# Mutants of an Antibody Fv Against a Hymenobacter DUF4177 Domain-Containing Protein

The target is a DUF4177 domain-containing protein from Hymenobacter, and the sequence shown may be one domain of it.

Target sequence: MFKYFTFSLLLLLSTPGYTTPAVAKATAPATATEQYCIVNAVGQADGKAAIKLVVGNRYISGQLMEAAQVNSCSYEVDALNYLATCGWQVISIVPYQFEQGPGTRYILRRVAQ

Starting antibody Fv, heavy and light variable domains: VH: EVQLVESGGGLVKPGGSLRLSCAASGFTFSNNLMNWVRQAPGKGLEWVGRIGIGSNSGPTDYAAPVKGRFTISRDDSKNTLYLQMNSLKSEDTAVYYCTTYIVRSGRGSLEAYWGQGTLVTVSS VL: QSVLTQPPSVSGAPGQRVTISCTGSSSNIGGVFEFYWYQQLPGTAPKLIIYGDNERPSGVPDRFSASKSGPSASLAITGLQAEDEADYYCQSLSEDLNHLLVFGTGTKVTVL

Predicted structure:
Amino acid sequence: MFKYFTFSLLLLLSTPGYTTPAVAKATAPATATEQYCIVNAVGQADGKAAIKLVVGNRYISGQLMEAAQVNSCSYEVDALNYLATCGWQVISIVPYQFEQGPGTRYILRRVAQ
Amino acid sequence: EVQLVESGGGLVKPGGSLRLSCAASGFTFSNNLMNWVRQAPGKGLEWVGRIGIGSNSGPTDYAAPVKGRFTISRDDSKNTLYLQMNSLKSEDTAVYYCTTYIVRSGRGSLEAYWGQGTLVTVSS
Amino acid sequence: QSVLTQPPSVSGAPGQRVTISCTGSSSNIGGVFEFYWYQQLPGTAPKLIIYGDNERPSGVPDRFSASKSGPSASLAITGLQAEDEADYYCQSLSEDLNHLLVFGTGTKVTVL
């Protein structure tokens, strides 16, 4: 009674359709690219850090202005919050031994769109 | 709408002091590095200095002609940038602009904003 | 003090193309650097028209373009119009100079 009706209805409702046209139309933007940047933070006394945005040889247009901003931060969280407003997302946090002392390397990703 | 409005300019004698303000709106002021740029009458643009984020007092950098005489500060609670100018000289006569750059994700993503400027005249 | 050299003036008739050079020395510009261009109409604040060597901010017409070759940059204005009569400044931003703003000497564009 309830078992057969419930199972039949649930099987009908739980039978996901095929890739419907509404789902199959999702075309990724052909021009979307992922970009990456690296932030190095060398620990200092009082909870501050010496922070540097690492710029590659083939840098992203406008990235030197981001570097000016990031390199002017004394706290890692301020640099990361700034980069978030630029669309960057932290994807990896790596404890790192720099020549100047222990610190952290951040790897960030952004979709250029 | 992003706006920057300078104030506090005026006439001052050599050796005097003056404090400029730049009122900011339409963006998250506390997340942006701020610059001062000046322009002497009939002359080109000259960078004066900048202040980073995370503190009302720094970090700062200054152009050589003003180092030791000018002090940049900010008050993030009031969205206001300051330039304290001491030991003023006639060569400091200029229109003073505050300016910032906002980098956005995606295409067309960098914009620059400048105030209207405030005139400082240093004259004996 | 670092400076970028521009011609003091250039001129052109309406509809013509004009170019403005901007030259730094290798000692003034490190290996990683960008050029920015500003238009300043009389009595107004500068307006950014080119960033990141050749990118235009929103609302800047495509008759403004720029190029970079080594320590030098060039701004081109095609289809010159009366409203283009202004002062133009290049500006560099370089890693070697700690990302400080270095302005050019300025160029007056006159529309004949």
């Amino acid at each position: 009674m309830f078992k057969y009706f419930t199972f039949s209805l649930l099987l009908l409702l739980s039978t996901p359709g095929y890739t419907t046209p509404a789902v199959a139309k999702a075309t990724a933007p052909a021009t979307a690219t992922e970009q990456y940047c690296i932030v190095n933070a060398v620990g200092q006394a009082d909870g501050k850090a010496a922070i540097k945005l690492v710029v590659g040889n083939r840098y992203i247009s406008g990235q030197l202005m981001e570097a000016a901003q990031v390199n002017s931060c004394s706290y890692e969280v301020d640099a990361l919050n700034y980069l978030a407003t630029c669309g960057w997302q932290v994807i990896s946090i790596v404890p790192y031994q720099f020549e100047q002392g222990p610190g952290t390397r951040y790897i960030l990703r952004r979709v250029a769109q | 709408e992003v706006q920057l409005v300078e104030s506090g300019g005026g006439l001052v004698k050599p050796g005097g002091s003056l404090r400029l303000s730049c009122a900011a709106s339409g963006f998250t002021f506390s997340n942006n590095l701020m610059n001062w740029v000046r322009q002497a009458p009939g002359k080109g643009l000259e960078w004066v200095g900048r202040i980073g984020i995370g503190s009302n007092s720094g970090p700062t950098d200054y152009a050589a002609p003003v180092k030791g005489r000018f002090t940049i500060s900010r008050d993030d609670s009031k969205n206001t940038l300051y330039l304290q100018m001491n030991s003023l000289k006639s060569e400091d006569t200029a229109v003073y602009y505050c300016t910032t750059y906002i980098v956005r994700s995606g295409r067309g993503s960098l914009e620059a904003y400048w105030g209207q400027g405030t005139l400082v005249t240093v004259s004996s | 003090q670092s400076v970028l050299t521009q011609p003091p003036s250039v001129s052109g008739a309406p509809g013509q193309r004009v170019t403005i050079s901007c030259t730094g020395s290798s000692s003034n510009i490190g290996g990683v650097f960008e050029f920015y261009w500003y238009q300043q109409l009389p009595g107004t604040a500068p307006k950014l028209i080119i960033y990141g060597d050749n990118e235009r901010p929103s609302g800047v017409p495509d008759r403004f373009s720029a190029s970079k070759s080594g320590p030098s940059a060039s701004l081109a204005i095609t289809g010159l119009q009366a409203e283009d009569e202004a002062d133009y400044y290049c500006q560099s931003l370089s890693e070697d100079l700690n990302h400080l703003l270095v302005f050019g000497t300025g160029t007056k564009v006159t529309v004949l």

Residues are numbered sequentially along each chain as shown, not by an antibody scheme. No protein described here has been made or tested: the structures and the binding outcomes are all computed.

## The site on the target

The starting binder sits across a helix of the target, with loops on either side. Near the helix's start, target Leu64 and Met65 offer a nonpolar surface. Heavy-chain Tyr101 and Leu110, both in CDR-H3, pack on Met65, as does light-chain Tyr36. Light-chain His99, in CDR-L3, covers target Leu64, Ala67 and Ala68. Further along, the heavy chain meets more polar ground: the backbones of Asn31 and Leu33 in CDR-H1 hydrogen-bond to target Gln69, while Ile53 and Pro59 in CDR-H2 pack near target Ser72, Cys73 and Asp78. Light-chain CDR-L1 reaches the loop at target Tyr59 and Gly62.

## Heavy-chain glycine 54 to histidine and tyrosine 101 to arginine

This double mutant is far less likely to bind, by the model, so the starting design remains the current lead. In that lead, heavy-chain Gly54 in CDR-H2 only grazes target Asp78, whereas Tyr101 rests on target Met65. The mutant has no reliable predicted placement, so its new contacts cannot be read. One plausible cost is a charged arginine replacing an aromatic ring beside nonpolar Met65, but the histidine swap may share the blame.

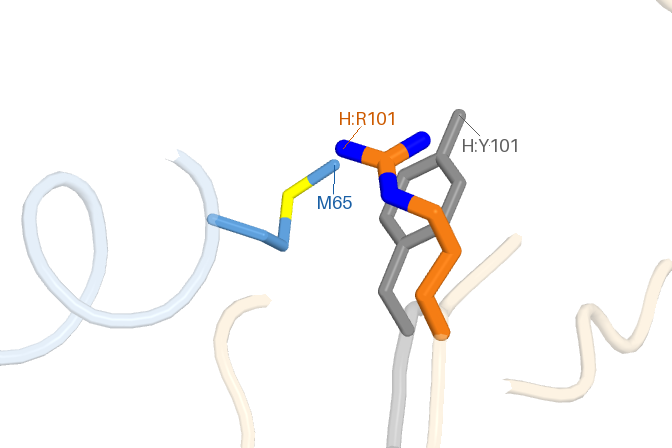
Heavy-chain tyrosine 101 to arginine, laid onto the earlier design's pose, with the old side chain in gray, the new one in orange and target Met65 in blue. In every panel, a dashed line is a polar contact in that particular model; the discussion ignores those that don't recur across predictions.

## Heavy-chain valine 103 to isoleucine and light-chain glutamate 34 to glutamine

Together these swaps are predicted to be strongly deleterious, and the lead is unchanged. Heavy-chain Val103, in CDR-H3, packs on target Glu66. Light-chain Glu34, in CDR-L1, packs on target Tyr59, Gly62 and Leu64, and its side chain hydrogen-bonds to the backbone of Gly62. Isoleucine is slightly larger than valine, and glutamine removes glutamate's negative charge while staying polar. With no trustworthy pose for the mutant, the contacts do not explain why such modest changes are expected to hurt so much.

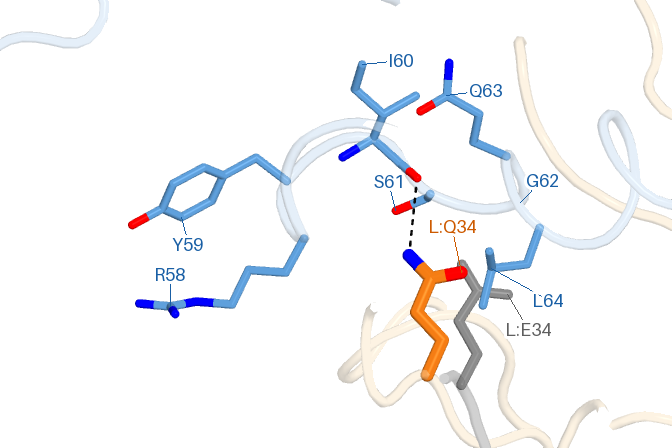
Light-chain glutamate 34 to glutamine, shown with target residues 58 to 64, including Tyr59, Gly62 and Leu64.

## Heavy-chain proline 59 to tyrosine and arginine 107 to lysine

This pair is predicted to be neutral, and the lead stays in place. Heavy-chain Pro59, in CDR-H2, packs on target Ser72. Tyrosine does visibly more: its side chain hydrogen-bonds to target Gln44 and to the backbone of Ala49, its backbone pairs with that of Ser72, and it packs on Ser72, Cys73 and Ser74. Heavy-chain Arg107, in CDR-H3, brushes target Gln113, and lysine holds no lasting contact. Elsewhere, the backbone bond from heavy-chain Asn31 to target Gln69 disappears. Why the added contacts bring no predicted gain is not clear from the model.

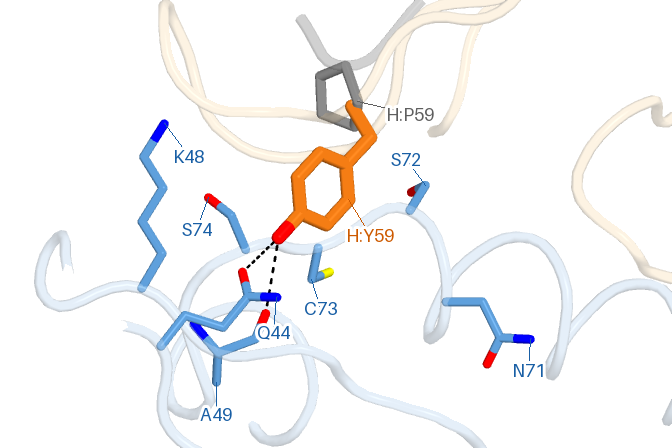
Heavy-chain proline 59 to tyrosine, with target Gln44, Ala49, Ser72, Cys73 and Ser74 among the residues drawn.

## Heavy-chain tyrosine 101 to tryptophan and leucine 110 to glutamate

Predicted affinity decreases with this mutant, and the lead holds. Both heavy-chain residues belong to CDR-H3 and pack on target Met65 before the change. Afterwards neither has a dependable modelled position. Tryptophan keeps an aromatic ring, while glutamate puts a negative charge where a nonpolar side chain met Met65. That charge is a likely source of trouble, though the two swaps are not tested apart.

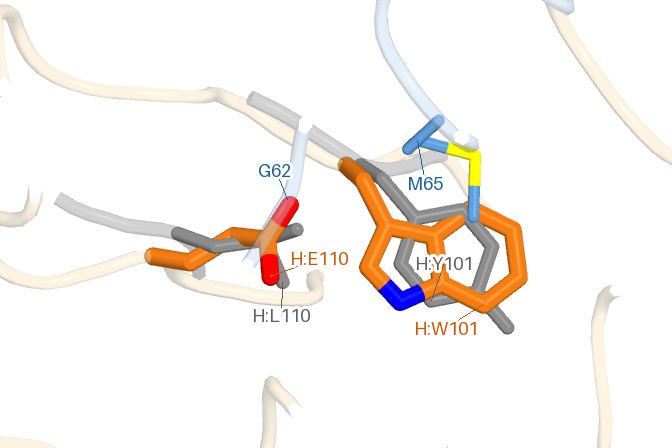
Heavy-chain tyrosine 101 to tryptophan and leucine 110 to glutamate, near target Gly62 and Met65.

## Heavy-chain proline 59 to lysine and light-chain glutamate 55 to lysine

The mutant carrying these two lysines is a better predicted binder and becomes the current lead. At heavy-chain 59, proline's packing on target Ser72 is kept, and the lysine side chain adds hydrogen bonds to the backbones of target Asn71 and Cys73. The binder's own backbone also pairs with that of Ser72. At light-chain 55, in CDR-L2, glutamate hardly reaches target Ser61, while lysine packs on it. Lysine's long, polar side chain probably suits the exposed backbone near heavy-chain 59, but the improvement belongs to the pair.

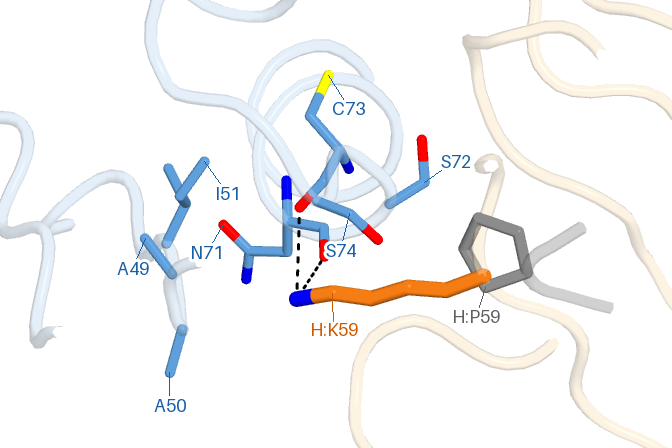
Heavy-chain proline 59 to lysine, with target Asn71, Ser72 and Cys73 among the residues drawn.

## Heavy-chain glycine 52 to glutamate and leucine 110 to arginine

Made on the new lead, this mutant is a far poorer predicted binder and is not carried forward. Heavy-chain Gly52, in CDR-H2, lies lightly against target Ser72, and Leu110 packs on target Met65. The model gives no convincing position to either replacement. Arginine, like the glutamate tried earlier at 110, swaps a nonpolar side chain for a charged one beside Met65, a probable mismatch. The share owed to Gly52 is unknown.

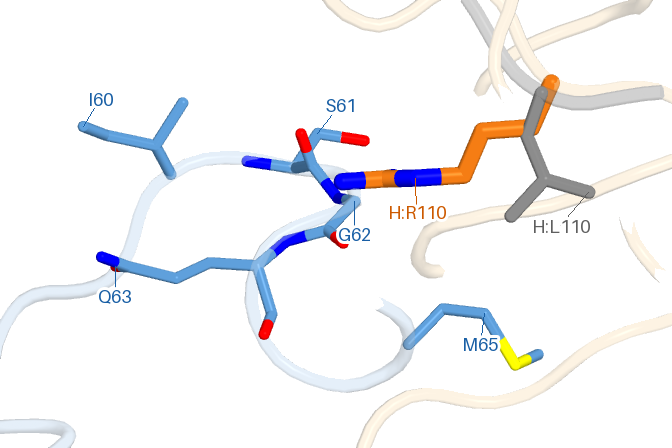
Heavy-chain leucine 110 to arginine, laid onto the earlier design's pose, with target Gly62 and Met65 among the residues drawn.

## Heavy-chain serine 55 to histidine and light-chain aspartate 53 to asparagine

These swaps are together predicted to be beneficial, and the mutant takes over as the current lead. Heavy-chain Ser55, in CDR-H2, has no steady partner. Histidine packs on target Tyr75 and Asp78, and both its side chain and its backbone hydrogen-bond to Asp78. Light-chain residue 53, in CDR-L2, lightly touches target Tyr59 before and after. The new contacts point to histidine, whose polar, aromatic ring suits both an acidic and an aromatic neighbor, although asparagine's part is not isolated.

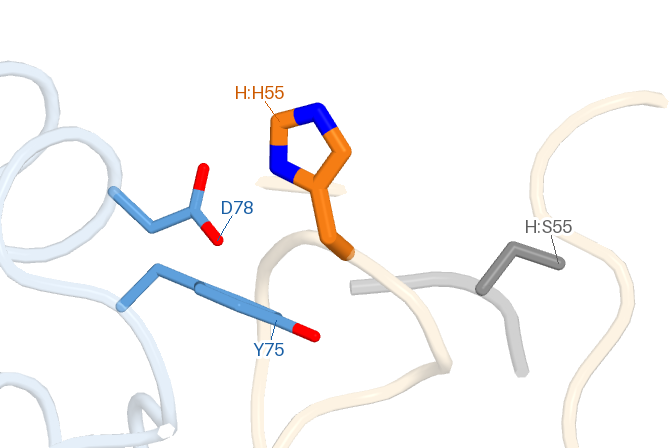
Heavy-chain serine 55 to histidine, with the old binder laid onto the new pose and target Tyr75 and Asp78 drawn.

## Heavy-chain arginine 107 to tyrosine and light-chain histidine 99 to phenylalanine

With both changes in place, predicted affinity increases, and this mutant is the new current lead. Heavy-chain Arg107 has no lasting contact in the previous lead; tyrosine packs on target Gln113. Light-chain Phe99 covers the same target residues as histidine did, Leu64, Ala67 and Ala68. Phenylalanine is less polar, which plausibly suits that nonpolar patch better. Nearby, light-chain Asn98 gains a hydrogen bond to target Asn71, while the backbone bond from light-chain Phe33 to target Tyr59 is lost. The pair shares the credit.

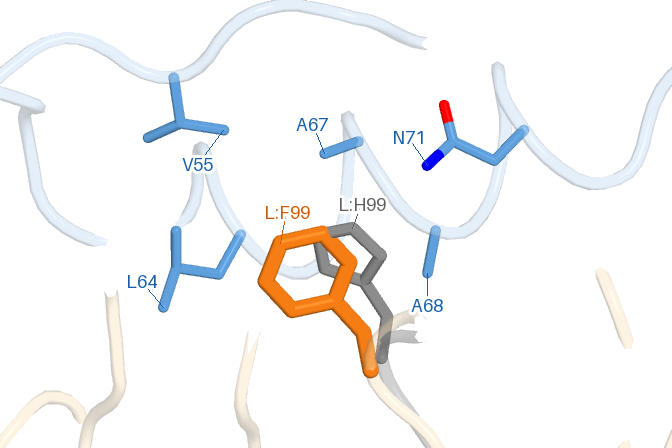
Light-chain histidine 99 to phenylalanine, with target Leu64, Ala67 and Ala68 among the residues drawn.

## Heavy-chain tyrosine 101 to histidine and light-chain phenylalanine 99 to lysine

This mutant is less likely to bind, by the model, and the lead is kept. Heavy-chain His101 still packs on target Met65. Light-chain Lys99, however, loses the packing on target Leu64, Ala67 and Ala68, and the binder shifts as a whole. The hydrogen bond from light-chain Asn98 to target Asn71 goes too. A charged lysine probably fits this nonpolar patch badly, but the histidine swap may also contribute.

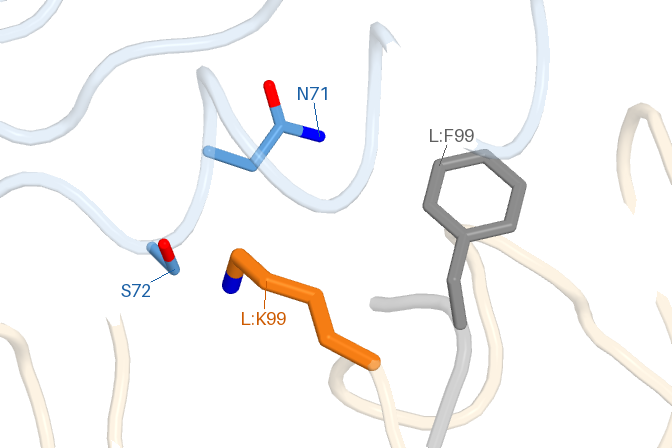
Light-chain phenylalanine 99 to lysine, with the old binder laid onto the new pose and target Asn71 and Ser72 drawn.

## Heavy-chain tyrosine 101 to arginine and light-chain leucine 101 to phenylalanine

The combination is expected to hurt binding, so the lead does not change. This time the heavy-chain arginine has a readable position and still packs on target Met65. Light-chain residue 101, in CDR-L3, has no steady target contact with either side chain. Heavy-chain His55 loses its packing on target Tyr75 and its backbone bond to Asp78. Putting a charge beside Met65 may again be unfavorable, though the light-chain swap is not ruled out.

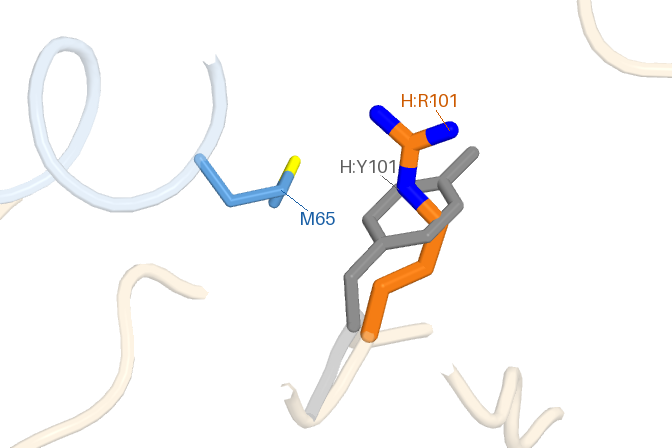
Heavy-chain tyrosine 101 to arginine beside target Met65.

## Heavy-chain leucine 33 to valine and valine 103 to alanine

Shortening both side chains gives a poorer predicted binder, and the lead survives. Heavy-chain Leu33, in CDR-H1, packs on target Ala68 and Gln69; valine keeps Gln69 and the backbone bond to it but gives up Ala68. Heavy-chain Val103 packs on target Gly62, Met65 and Glu66, and alanine holds none of them steadily. Lost nonpolar bulk is the likely reason, with the two positions not separated.

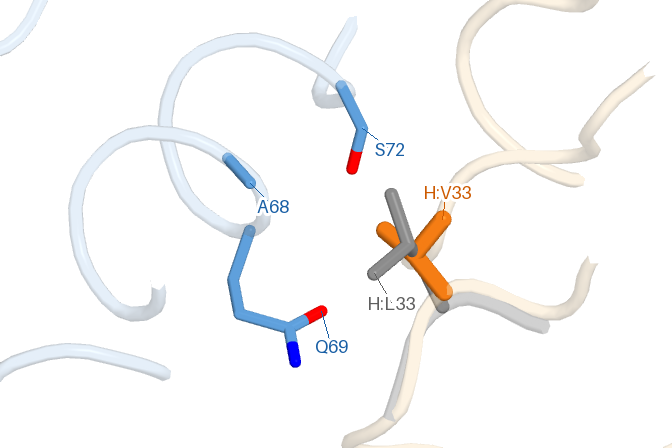
Heavy-chain leucine 33 to valine, with target Ala68, Gln69 and Ser72 drawn.

## Heavy-chain isoleucine 53 to leucine and leucine 110 to isoleucine

This exchange is predicted to be neutral, leaving the lead as it is. Heavy-chain Leu53 retains the backbone bond to target Ser72 and the packing on Cys73 and Tyr82, and adds Gln69 and Asp78. Heavy-chain Ile110 moves its packing from target Met65 to Gly62. Some contacts of heavy-chain Asn31 and His55 are lost in exchange. Both swaps preserve nonpolar character and size, which may be why little changes overall.

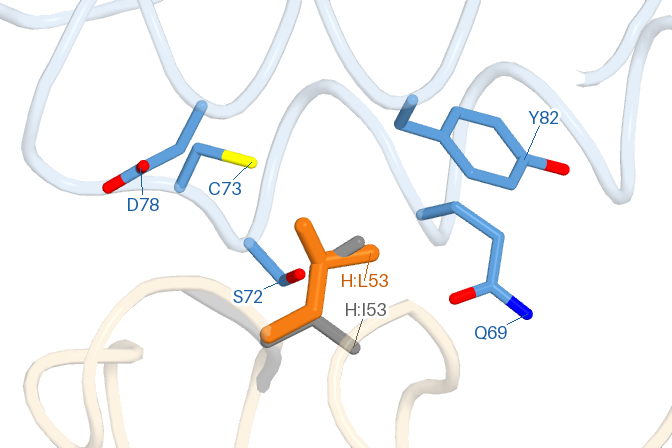
Heavy-chain isoleucine 53 to leucine, with target Gln69, Ser72, Cys73, Asp78 and Tyr82 drawn.

## Heavy-chain glycine 52 to arginine and glycine 58 to proline

Replacing these two CDR-H2 glycines is predicted to be severely deleterious, and the lead remains. Heavy-chain Arg52 actually packs on target Ser72, where glycine made only slight contact. Pro58 loses glycine's faint touch on Ser72 and Ser74. Meanwhile, heavy-chain Ile53 drops its backbone bond to target Ser72 and its packing on Tyr82. Added bulk may disturb this closely fitted loop, but which glycine matters more cannot be told.

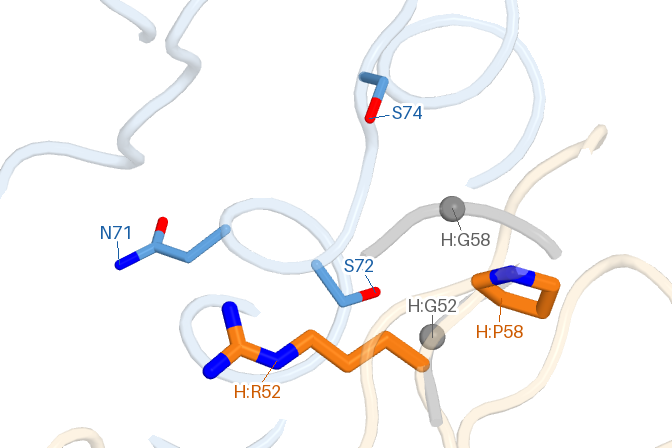
Heavy-chain glycine 52 to arginine and glycine 58 to proline, with target Asn71, Ser72 and Ser74 drawn.

## Heavy-chain glycine 58 to tyrosine and light-chain leucine 101 to glutamate

By the model, this mutant is much less likely to bind, and the lead stands. Heavy-chain Tyr58 finds no steady target contact, and light-chain Glu101 just reaches target Tyr96. The whole binder moves, and heavy-chain Ile53 again loses its backbone bond to target Ser72 and its packing on Tyr82. Tyrosine's size is a reasonable suspect, with the glutamate swap as a possible accomplice.

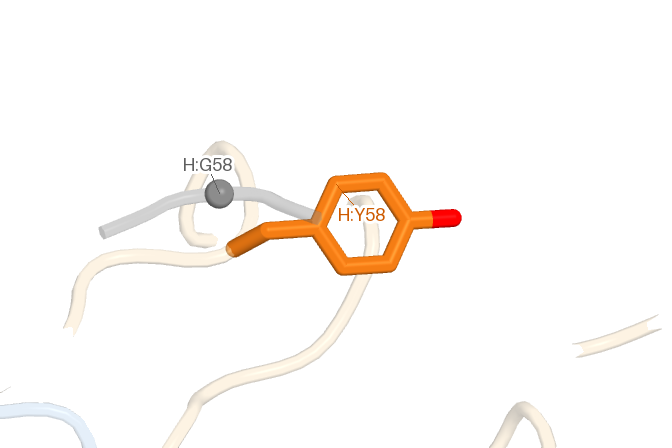
Heavy-chain glycine 58 to tyrosine, with the old binder laid onto the new pose and no target residue close enough to be drawn.

## Heavy-chain lysine 59 to proline and tyrosine 107 to arginine

Returning both positions to their starting residues lowers predicted affinity, and the lead is retained. Heavy-chain Pro59 still packs on target Ser72 and Cys73 but lacks lysine's side-chain hydrogen bonds to the backbones of target Ala49 and Cys73. Arg107 merely skims target Gln113, on which tyrosine packs. The lost polar contacts at 59 probably matter, though both reversals may contribute.

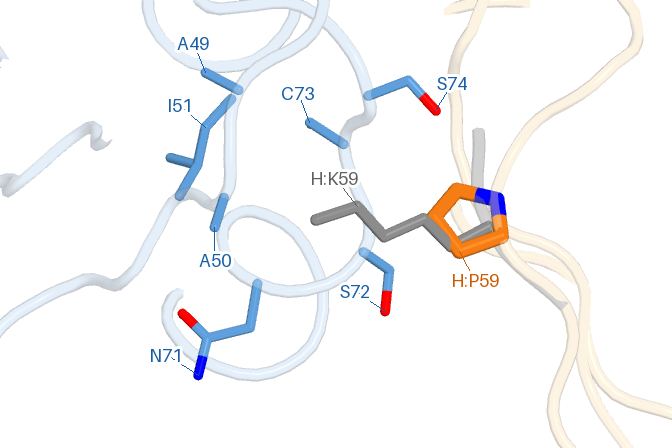
Heavy-chain lysine 59 to proline, with target Ala49, Ser72 and Cys73 among the residues drawn.

## The final design

The best design overall is the mutant that introduced heavy-chain Tyr107 and light-chain Phe99. It also carries heavy-chain Lys59 and His55 and light-chain Lys55 and Asn53, and it is a far better predicted binder than the start.

Final antibody Fv, heavy and light variable domains: VH: EVQLVESGGGLVKPGGSLRLSCAASGFTFSNNLMNWVRQAPGKGLEWVGRIGIGHNSGKTDYAAPVKGRFTISRDDSKNTLYLQMNSLKSEDTAVYYCTTYIVRSGYGSLEAYWGQGTLVTVSS VL: QSVLTQPPSVSGAPGQRVTISCTGSSSNIGGVFEFYWYQQLPGTAPKLIIYGNNKRPSGVPDRFSASKSGPSASLAITGLQAEDEADYYCQSLSEDLNFLLVFGTGTKVTVL

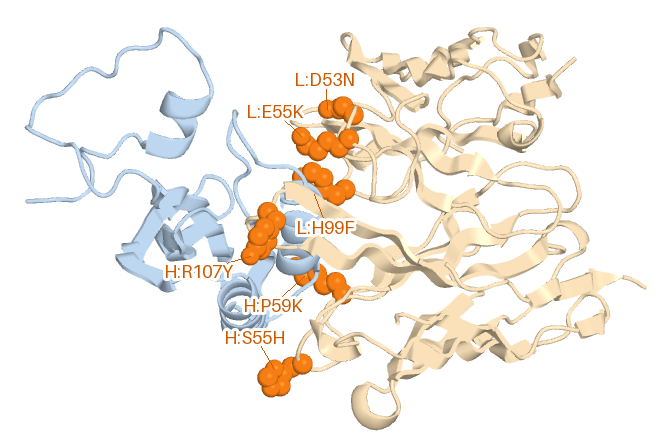
The whole final complex, with the target in pale blue, the binder in pale orange and the side chains that differ from the start as orange spheres.

## What this target wants from a binder

The predictions favor nonpolar side chains over the target's Leu64, Met65, Ala67 and Ala68. Light-chain 99 does best with phenylalanine, and lysine there is expected to hurt. Heavy-chain 110 tolerates isoleucine in place of leucine, but both mutants with a charge there fare worse. Heavy-chain Tyr101 is best left alone: arginine, tryptophan and histidine all appear in losing mutants, though always with a second swap. Heavy-chain Val103 also looks worth keeping, with the same caution.

Around target Ala49 and Asn71 to Asp78, the predictions favor polar side chains that can reach. Lysine at heavy-chain 59 meets exposed backbone, and histidine at 55 engages Asp78. Contact alone is no guarantee, since tyrosine at 59 makes many contacts without a predicted gain. Heavy-chain Gly52 and Gly58 are best kept small, as every mutant replacing them is much worse, again in combination. At the edge, tyrosine at heavy-chain 107 is favored for its packing on target Gln113, but its separate effect remains untested.